Scientist: The target is a DUF7344 domain-containing protein from Halobacteria.

Target sequence: MTGTESFENPVSELHHALRATRRRTVVSLLTNSEEATIPVRSLAREIAAEEHSIPTAAASGEPYRNVYNALSQTHLPTLSSTGVIIYDPKRQKISAGPNLTVAYIIIEMTRPTVTLLFDQPEQRMGEQIMTD

Starting minibinder: SESEELAFLAALLYARHIRLLSEQGSPEARRVAAEQKEKLINLVRRNPDFTSEQAREIVSVLYNQ

Predicted structure:
Amino acid sequence: MTGTESFENPVSELHHALRATRRRTVVSLLTNSEEATIPVRSLAREIAAEEHSIPTAAASGEPYRNVYNALSQTHLPTLSSTGVIIYDPKRQKISAGPNLTVAYIIIEMTRPTVTLLFDQPEQRMGEQIMTD
Amino acid sequence: SESEELAFLAALLYARHIRLLSEQGSPEARRVAAEQKEKLINLVRRNPDFTSEQAREIVSVLYNQ
């Protein structure tokens, strides 16, 4: 027991894996892809293009490399550890893991309805009491 | 698999939530529900994790059938 890694908490790990915007974008891109696998460079281009509001074909250089490195070093291993994706670091491509679809529905797809609930928290249900 | 069963249950619950928003919601909630209805239908019809029977059941819940 002493010196052993903490027991995994799958719910906590899934929530952690999906807190990053880039990781949620990967989940959405893979879920909606017509292809069974997506090369990491395609993910990096899509994400860099989105972050800089440019066409995907124009995503290159440092913005692209920054995303590619973050994906390969951090984001894709994190998503893989929860079974959301299968990451092949040798071939630099990803495919659907067994938990992809449930993760997409619960975390990403429901986001607009959850956001709707929290966009109007001040509707006369309570007054703020200011403290000095 | 367990993951596929959970995805099916999650989709059914979300379909019921969407329907309630479209029936009871403000104009903004109804607009969001309409968008989400289309997204859920596309997901369950295209995604191989759902059988045709499961997809029909989810759509049935969305339309109260």

All structures and binding outcomes here are computed predictions, not measurements.

Do the binder replacements Lys39Thr and Leu43Arg reduce binding to the target?

Colleague: Yes, predicted binding falls sharply. In the starting design's second helix, Leu43 rests against target Tyr104 and Ile105, while Lys39 only grazes target Met109. The variant has no reliable placement. A charged arginine may suit that hydrophobic patch poorly, but the two effects can't be separated. The starting design remains the incumbent.

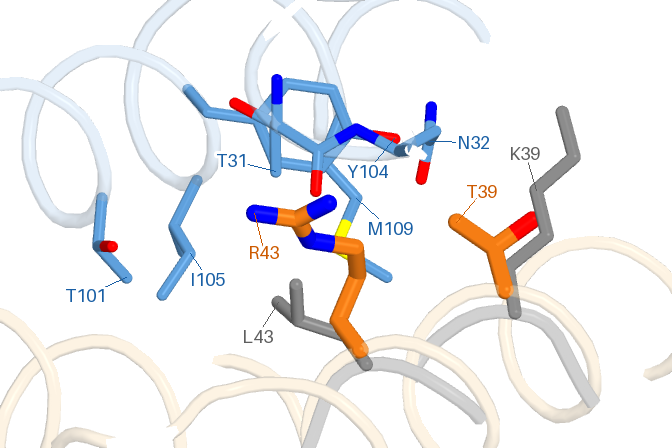
Lys39Thr and Leu43Arg are overlaid on the earlier pose near target Tyr104, Ile105 and Met109, with old side chains gray, new ones orange and target residues blue. Throughout, dashed lines are the polar contacts of just the one model drawn; the text goes by what most predictions agree on, which may be fewer bonds.

Scientist: How should the variant with Tyr14Phe and Gln36Lys rank against the incumbent?

Colleague: Above it in predicted binding, so both are kept. Binder residue 14, in the first helix, loses its hydroxyl and its hydrogen bond to the target's Met109 backbone, and settles against target Ile105, Glu108 and Met109. Binder residue 36 trades contact with target Pro112 for hydrogen bonds to the target backbone at Glu108 and Met109. Binder Lys39 also gains a salt bridge with target Glu108. Either replacement could be responsible.

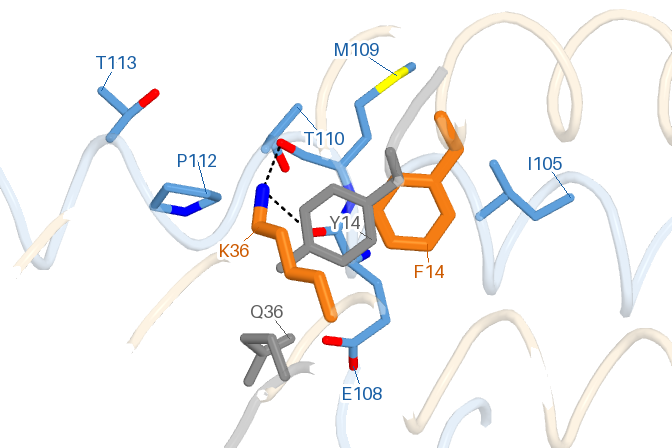
Tyr14Phe and Gln36Lys are shown with target Ile105, Glu108, Met109 and Pro112.

Scientist: Does the binder bind better with Lys39Tyr and Arg46His?

Colleague: No, it is predicted to bind far worse, and no convincing pose emerges. Tyrosine can't reproduce binder Lys39's salt bridge, and histidine may be too short for binder Arg46's hydrogen bond to the target's Ser33 backbone. Either loss might matter.

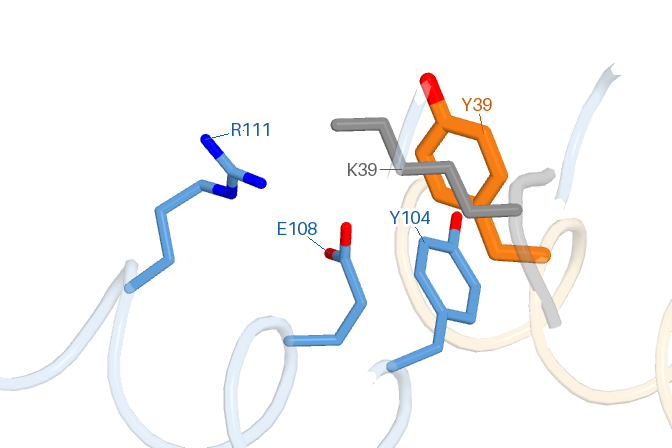
Lys39Tyr is shown with target Tyr104, Glu108 and Arg111.

Scientist: Could Lys36Tyr cost the binder some of its grip?

Colleague: Yes, the modelled grip loosens greatly. The ring lies against target Pro112, and the hydrogen bonds to the target's Glu108 and Met109 backbone disappear. New contacts with target Val102 and Leu116 apparently can't make up for a flexible amine that reaches backbone carbonyls.

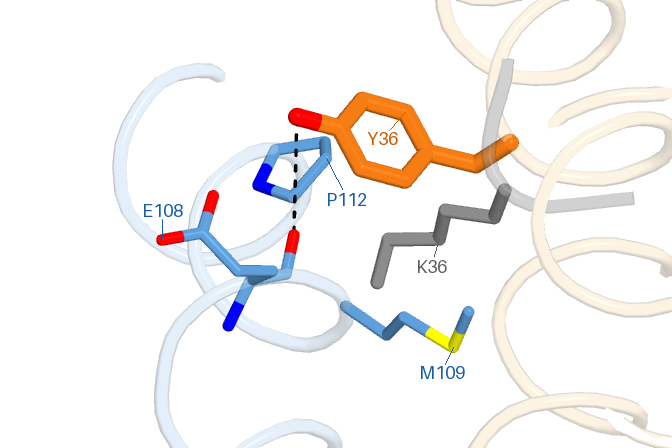
Lys36Tyr is shown with target Glu108, Met109 and Pro112.

Scientist: Do Ser3Leu and Arg46Thr reduce binding?

Colleague: Yes, the predicted loss is large. Binder Ser3 touches target Pro98 and hydrogen-bonds to target Asn99, whereas leucine merely leans on that asparagine. Binder Thr46 loses arginine's bond to target Ser33 and finds no lasting partner. Both polar links go together, so neither can be singled out.

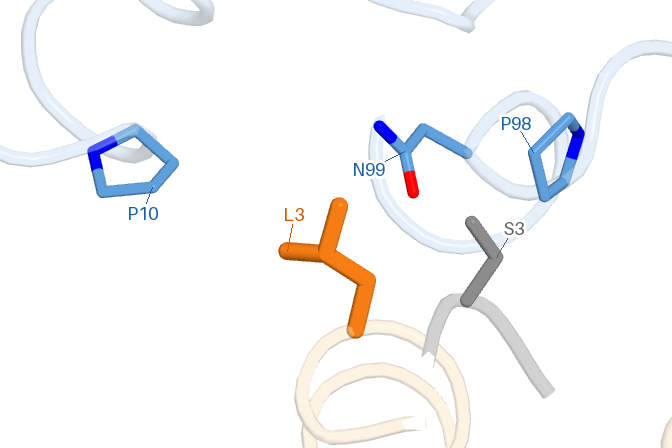
Ser3Leu is shown with target Pro10, Pro98 and Asn99.

Scientist: Where does the Ala11Ile variant rank against the incumbent?

Colleague: Far below it in predicted binding. Binder Ala11, in the first helix, just brushes target Ile105, and with isoleucine the binder's placement becomes uncertain. There may be no room for a larger, branched side chain.

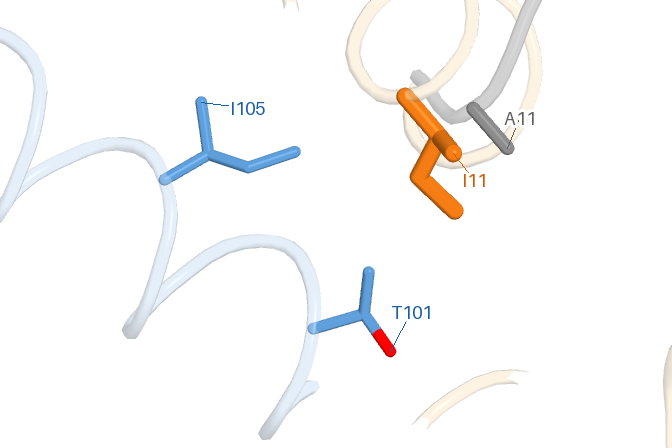
Ala11Ile is shown with target Thr101 and Ile105.

Scientist: Is binding better with Phe14Tyr and Asn47Ser?

Colleague: No, it is predicted to be worse. The ring keeps the same target neighbours, and serine in the binder's loop preserves the hydrogen bond to target Thr101. Binder His17 loses touch with target Met109, but the contacts otherwise explain little.

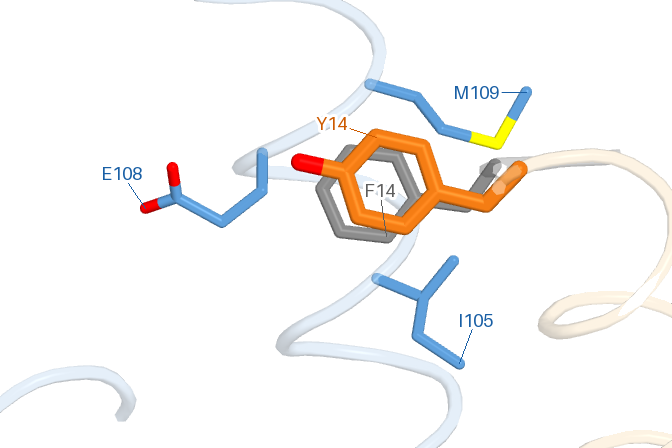
Phe14Tyr is shown with target Ile105, Glu108 and Met109.

Scientist: Could Lys36Met weaken the binder's grip?

Colleague: Yes, the computed grip loosens. Methionine lies against target Met109 and Pro112 but loses lysine's hydrogen bonds to the backbone. Since it is similarly long and flexible, this suggests that lysine's charged tip is what matters.

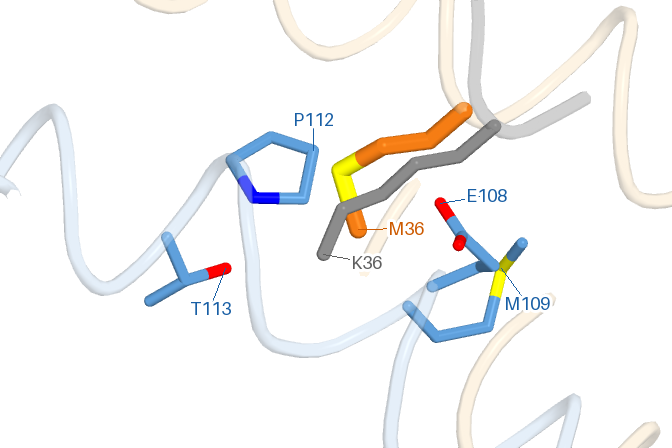
Lys36Met is shown with target Glu108, Met109 and Pro112.

Scientist: Does Lys39Glu reduce binding?

Colleague: Yes, predicted binding drops steeply. The salt bridge with target Glu108 gives way to two neighbouring negative charges. The binder shifts, and its Lys36 pairs with that target glutamate while losing the bond to target Met109. Repulsion is the likely cause.

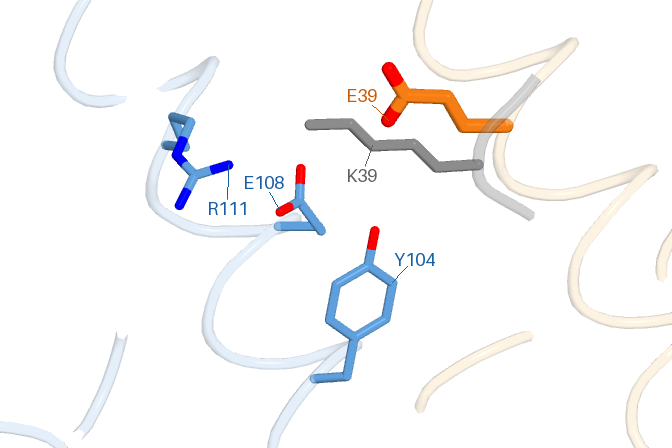
Lys39Glu is shown with target Tyr104, Glu108 and Arg111.

Scientist: How does the variant with Lys39Ile and Leu43Ile rank?

Colleague: Above the incumbent in predicted binding, and it takes over. Binder Ile39 still touches target Glu108, giving up the salt bridge but also removing a positive charge near target Arg111. Binder Ile43 stays on target Tyr104 and Ile105 while leaving target Thr101. The salt bridge appears dispensable, though the gain belongs to the pair.

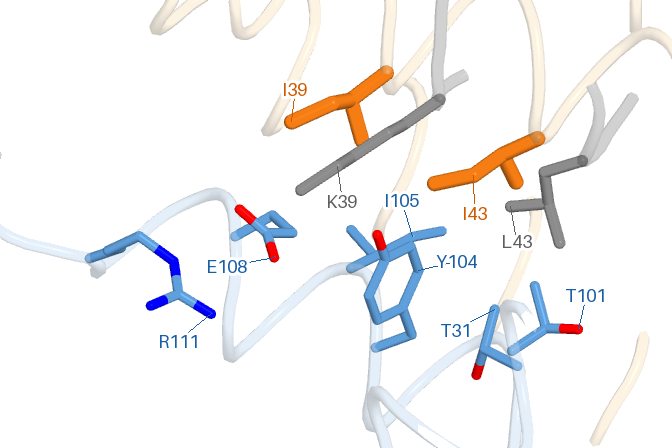
Lys39Ile and Leu43Ile are shown with target Tyr104, Ile105, Glu108 and Arg111.

Scientist: Does the binder bind better with Val32Ser?

Colleague: No, predicted binding is about the same, so valine stays. In the binder's second helix, valine meets target Thr113 and Leu116, while serine keeps only the latter. That extra packing seems to contribute little.

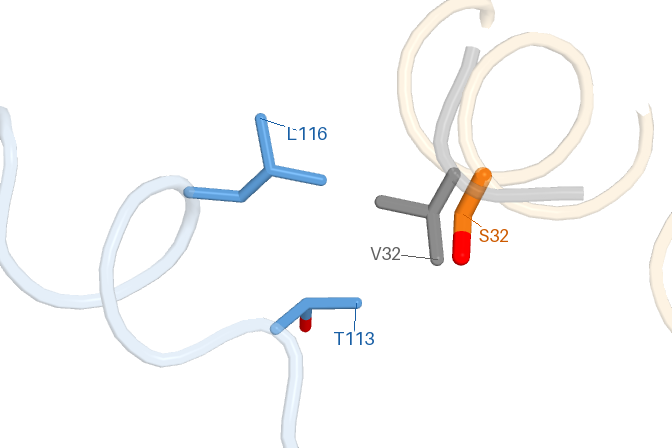
Val32Ser is shown with target Thr113 and Leu116.

Scientist: Could Asn47Met cost the binder some grip?

Colleague: No, the modelled grip tightens, making this the incumbent. Methionine exchanges asparagine's hydrogen bond to target Thr101 for packing against target Thr31 and Thr101. Binder Asp49 now touches and hydrogen-bonds to target Thr101, so the loop seems to gain nonpolar contact while retaining a polar anchor.

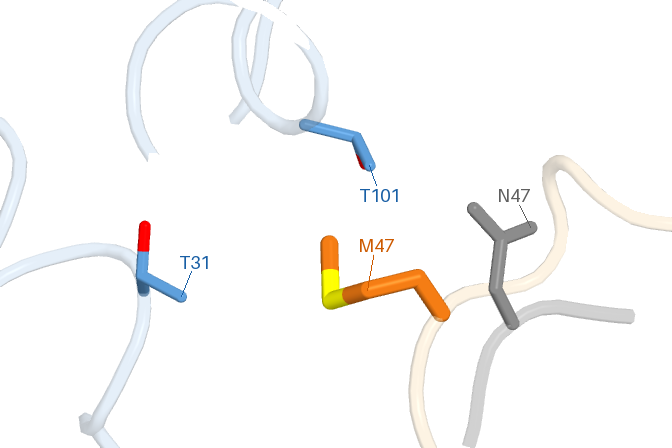
Asn47Met is shown with target Thr31 and Thr101.

Scientist: Do Ser3Glu and Phe14Val reduce binding?

Colleague: Yes, severely in the prediction, which yields no dependable pose. Valine is probably too small to cover target Ile105, Glu108 and Met109 as the ring does, and glutamate may disrupt serine's fit at target Pro98 and Asn99. Their separate effects are unknown.

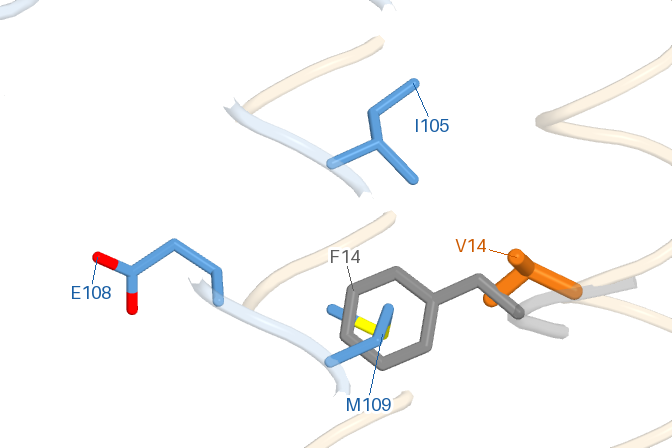
Phe14Val is shown with target Ile105, Glu108 and Met109.

Scientist: How should the Met47Glu variant be ranked?

Colleague: Below the incumbent in predicted binding. Glutamate hydrogen-bonds to target Thr101 but loses methionine's contact with target Thr31. The pose shifts, and binder Asp49 and Phe50 both leave target Thr101, so the new bond seems to come at the expense of the surrounding loop.

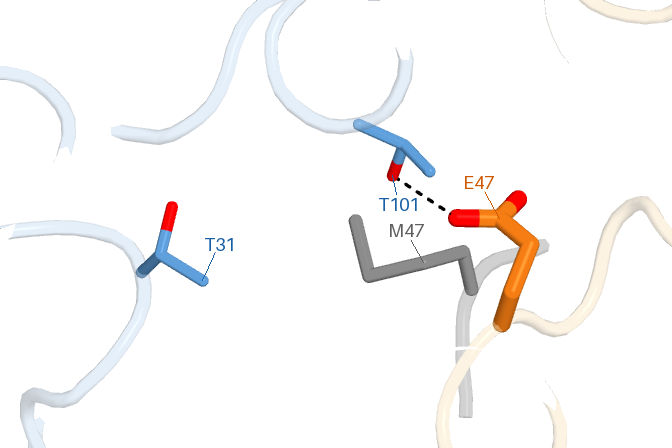
Met47Glu is shown with target Thr31 and Thr101.

Scientist: Is binding better with Lys37Ala?

Colleague: No, it is expected to be about the same. Neither side chain at this position in the binder's second helix engages the target consistently, and the incumbent keeps its lysine.

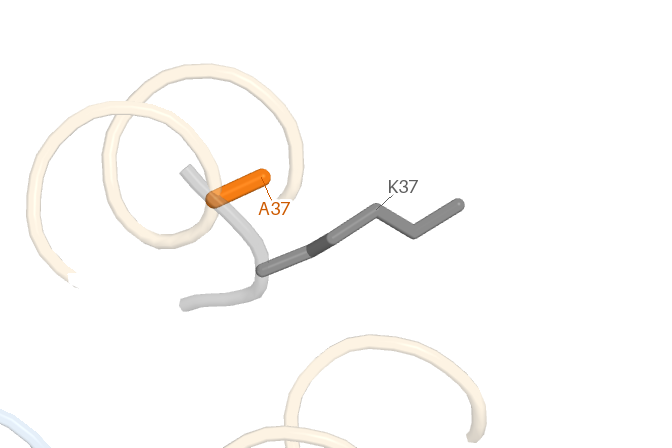
Lys37Ala is shown with no target residue near enough to draw.

Scientist: Could Glu2Gly and Ile39Val loosen the grip?

Colleague: No, the predicted grip holds, and the incumbent stays. Binder residue 2 has no lasting target contact in either form. Valine touches target Glu108 as isoleucine does, suggesting that the smaller branched side chain suffices.

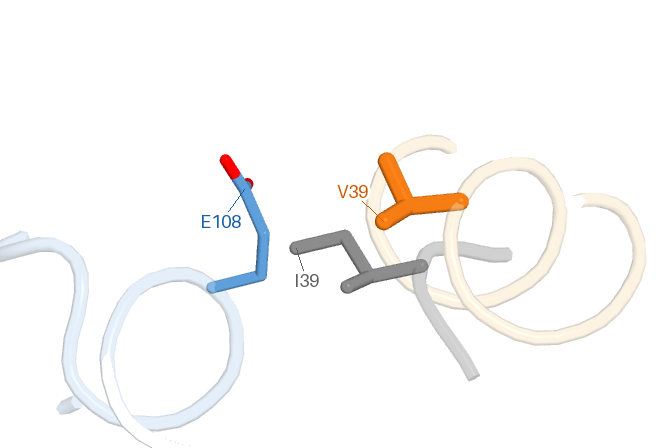
Ile39Val is shown with target Glu108.

Scientist: Does Ala7His reduce binding?

Colleague: Yes, computed binding is much weaker. In the binder's first helix, alanine sits against target Thr101, while histidine meets target Val102 instead. The bulkier, more polar ring probably fits this close approach poorly.

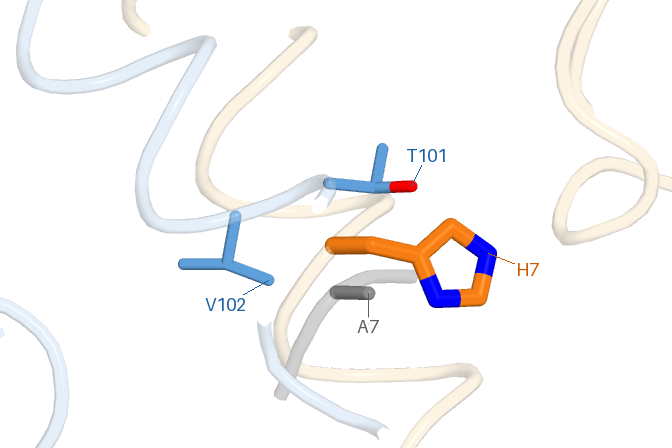
Ala7His is shown with target Thr101 and Val102.

Scientist: Where does the variant with Phe14Tyr and Lys36Ala rank?

Colleague: Far below the incumbent in predicted binding, with no trustworthy placement. Alanine can't make lysine's hydrogen bond to the target's Met109 backbone, and tyrosine adds a hydroxyl to a ring lying against target Ile105 and Met109. That fits earlier losses involving these positions, without isolating either.

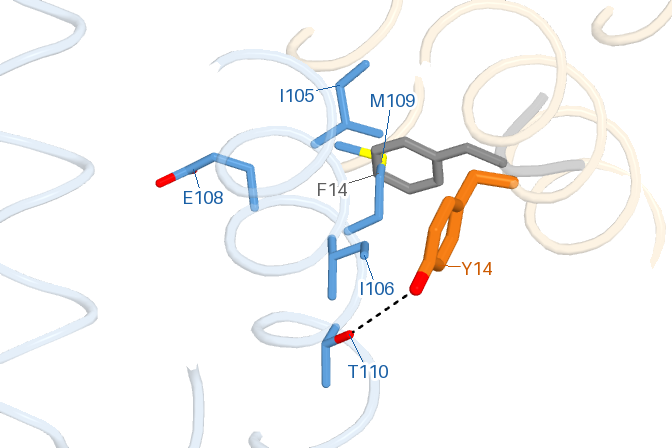
Phe14Tyr is shown with target Ile105, Glu108 and Met109.

Scientist: Which design is best overall?

Colleague: The one carrying Tyr14Phe, Gln36Lys, Lys39Ile, Leu43Ile and Asn47Met. It is predicted to bind far better than the start, with a confidently modelled interface.

Final sequence: SESEELAFLAALLFARHIRLLSEQGSPEARRVAAEKKEILINIVRRMPDFTSEQAREIVSVLYNQ

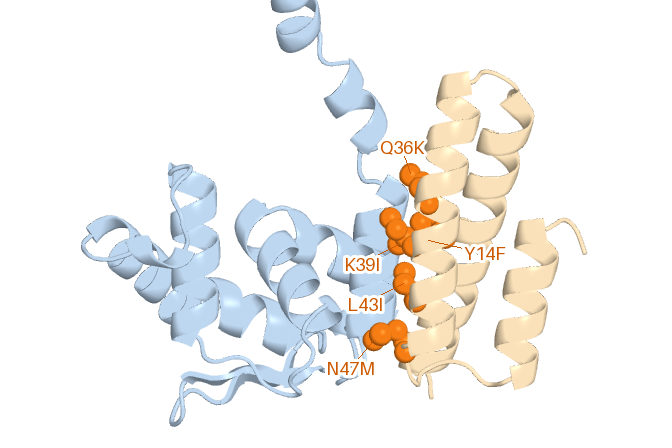
The final complex shows the target in pale blue and the binder in pale orange, with side chains that differ from the start as orange spheres.

Scientist: What does this target want from a binder?

Colleague: The predictions favor nonpolar packing along the target helix that runs through Thr101 and Met109. That means binder Phe14 against target Ile105 and Met109, binder Ile43 against target Tyr104 and Ile105, and binder Met47 spanning target Thr31 and Thr101. Isoleucine or valine serves at binder position 39. The evidence for binder positions 14 and 43 comes only from paired replacements.

They also favor polar anchors around that packing, most clearly binder Lys36 reaching the target's Met109 backbone. Binder Ser3, Arg46 and Asp49 supply further hydrogen bonds, though none is tested alone.

The predictions disfavor bulk at binder positions 7 and 11, glutamate at 39 or 47, and losing the amine at 36. Binder positions 2, 32 and 37 appear more forgiving.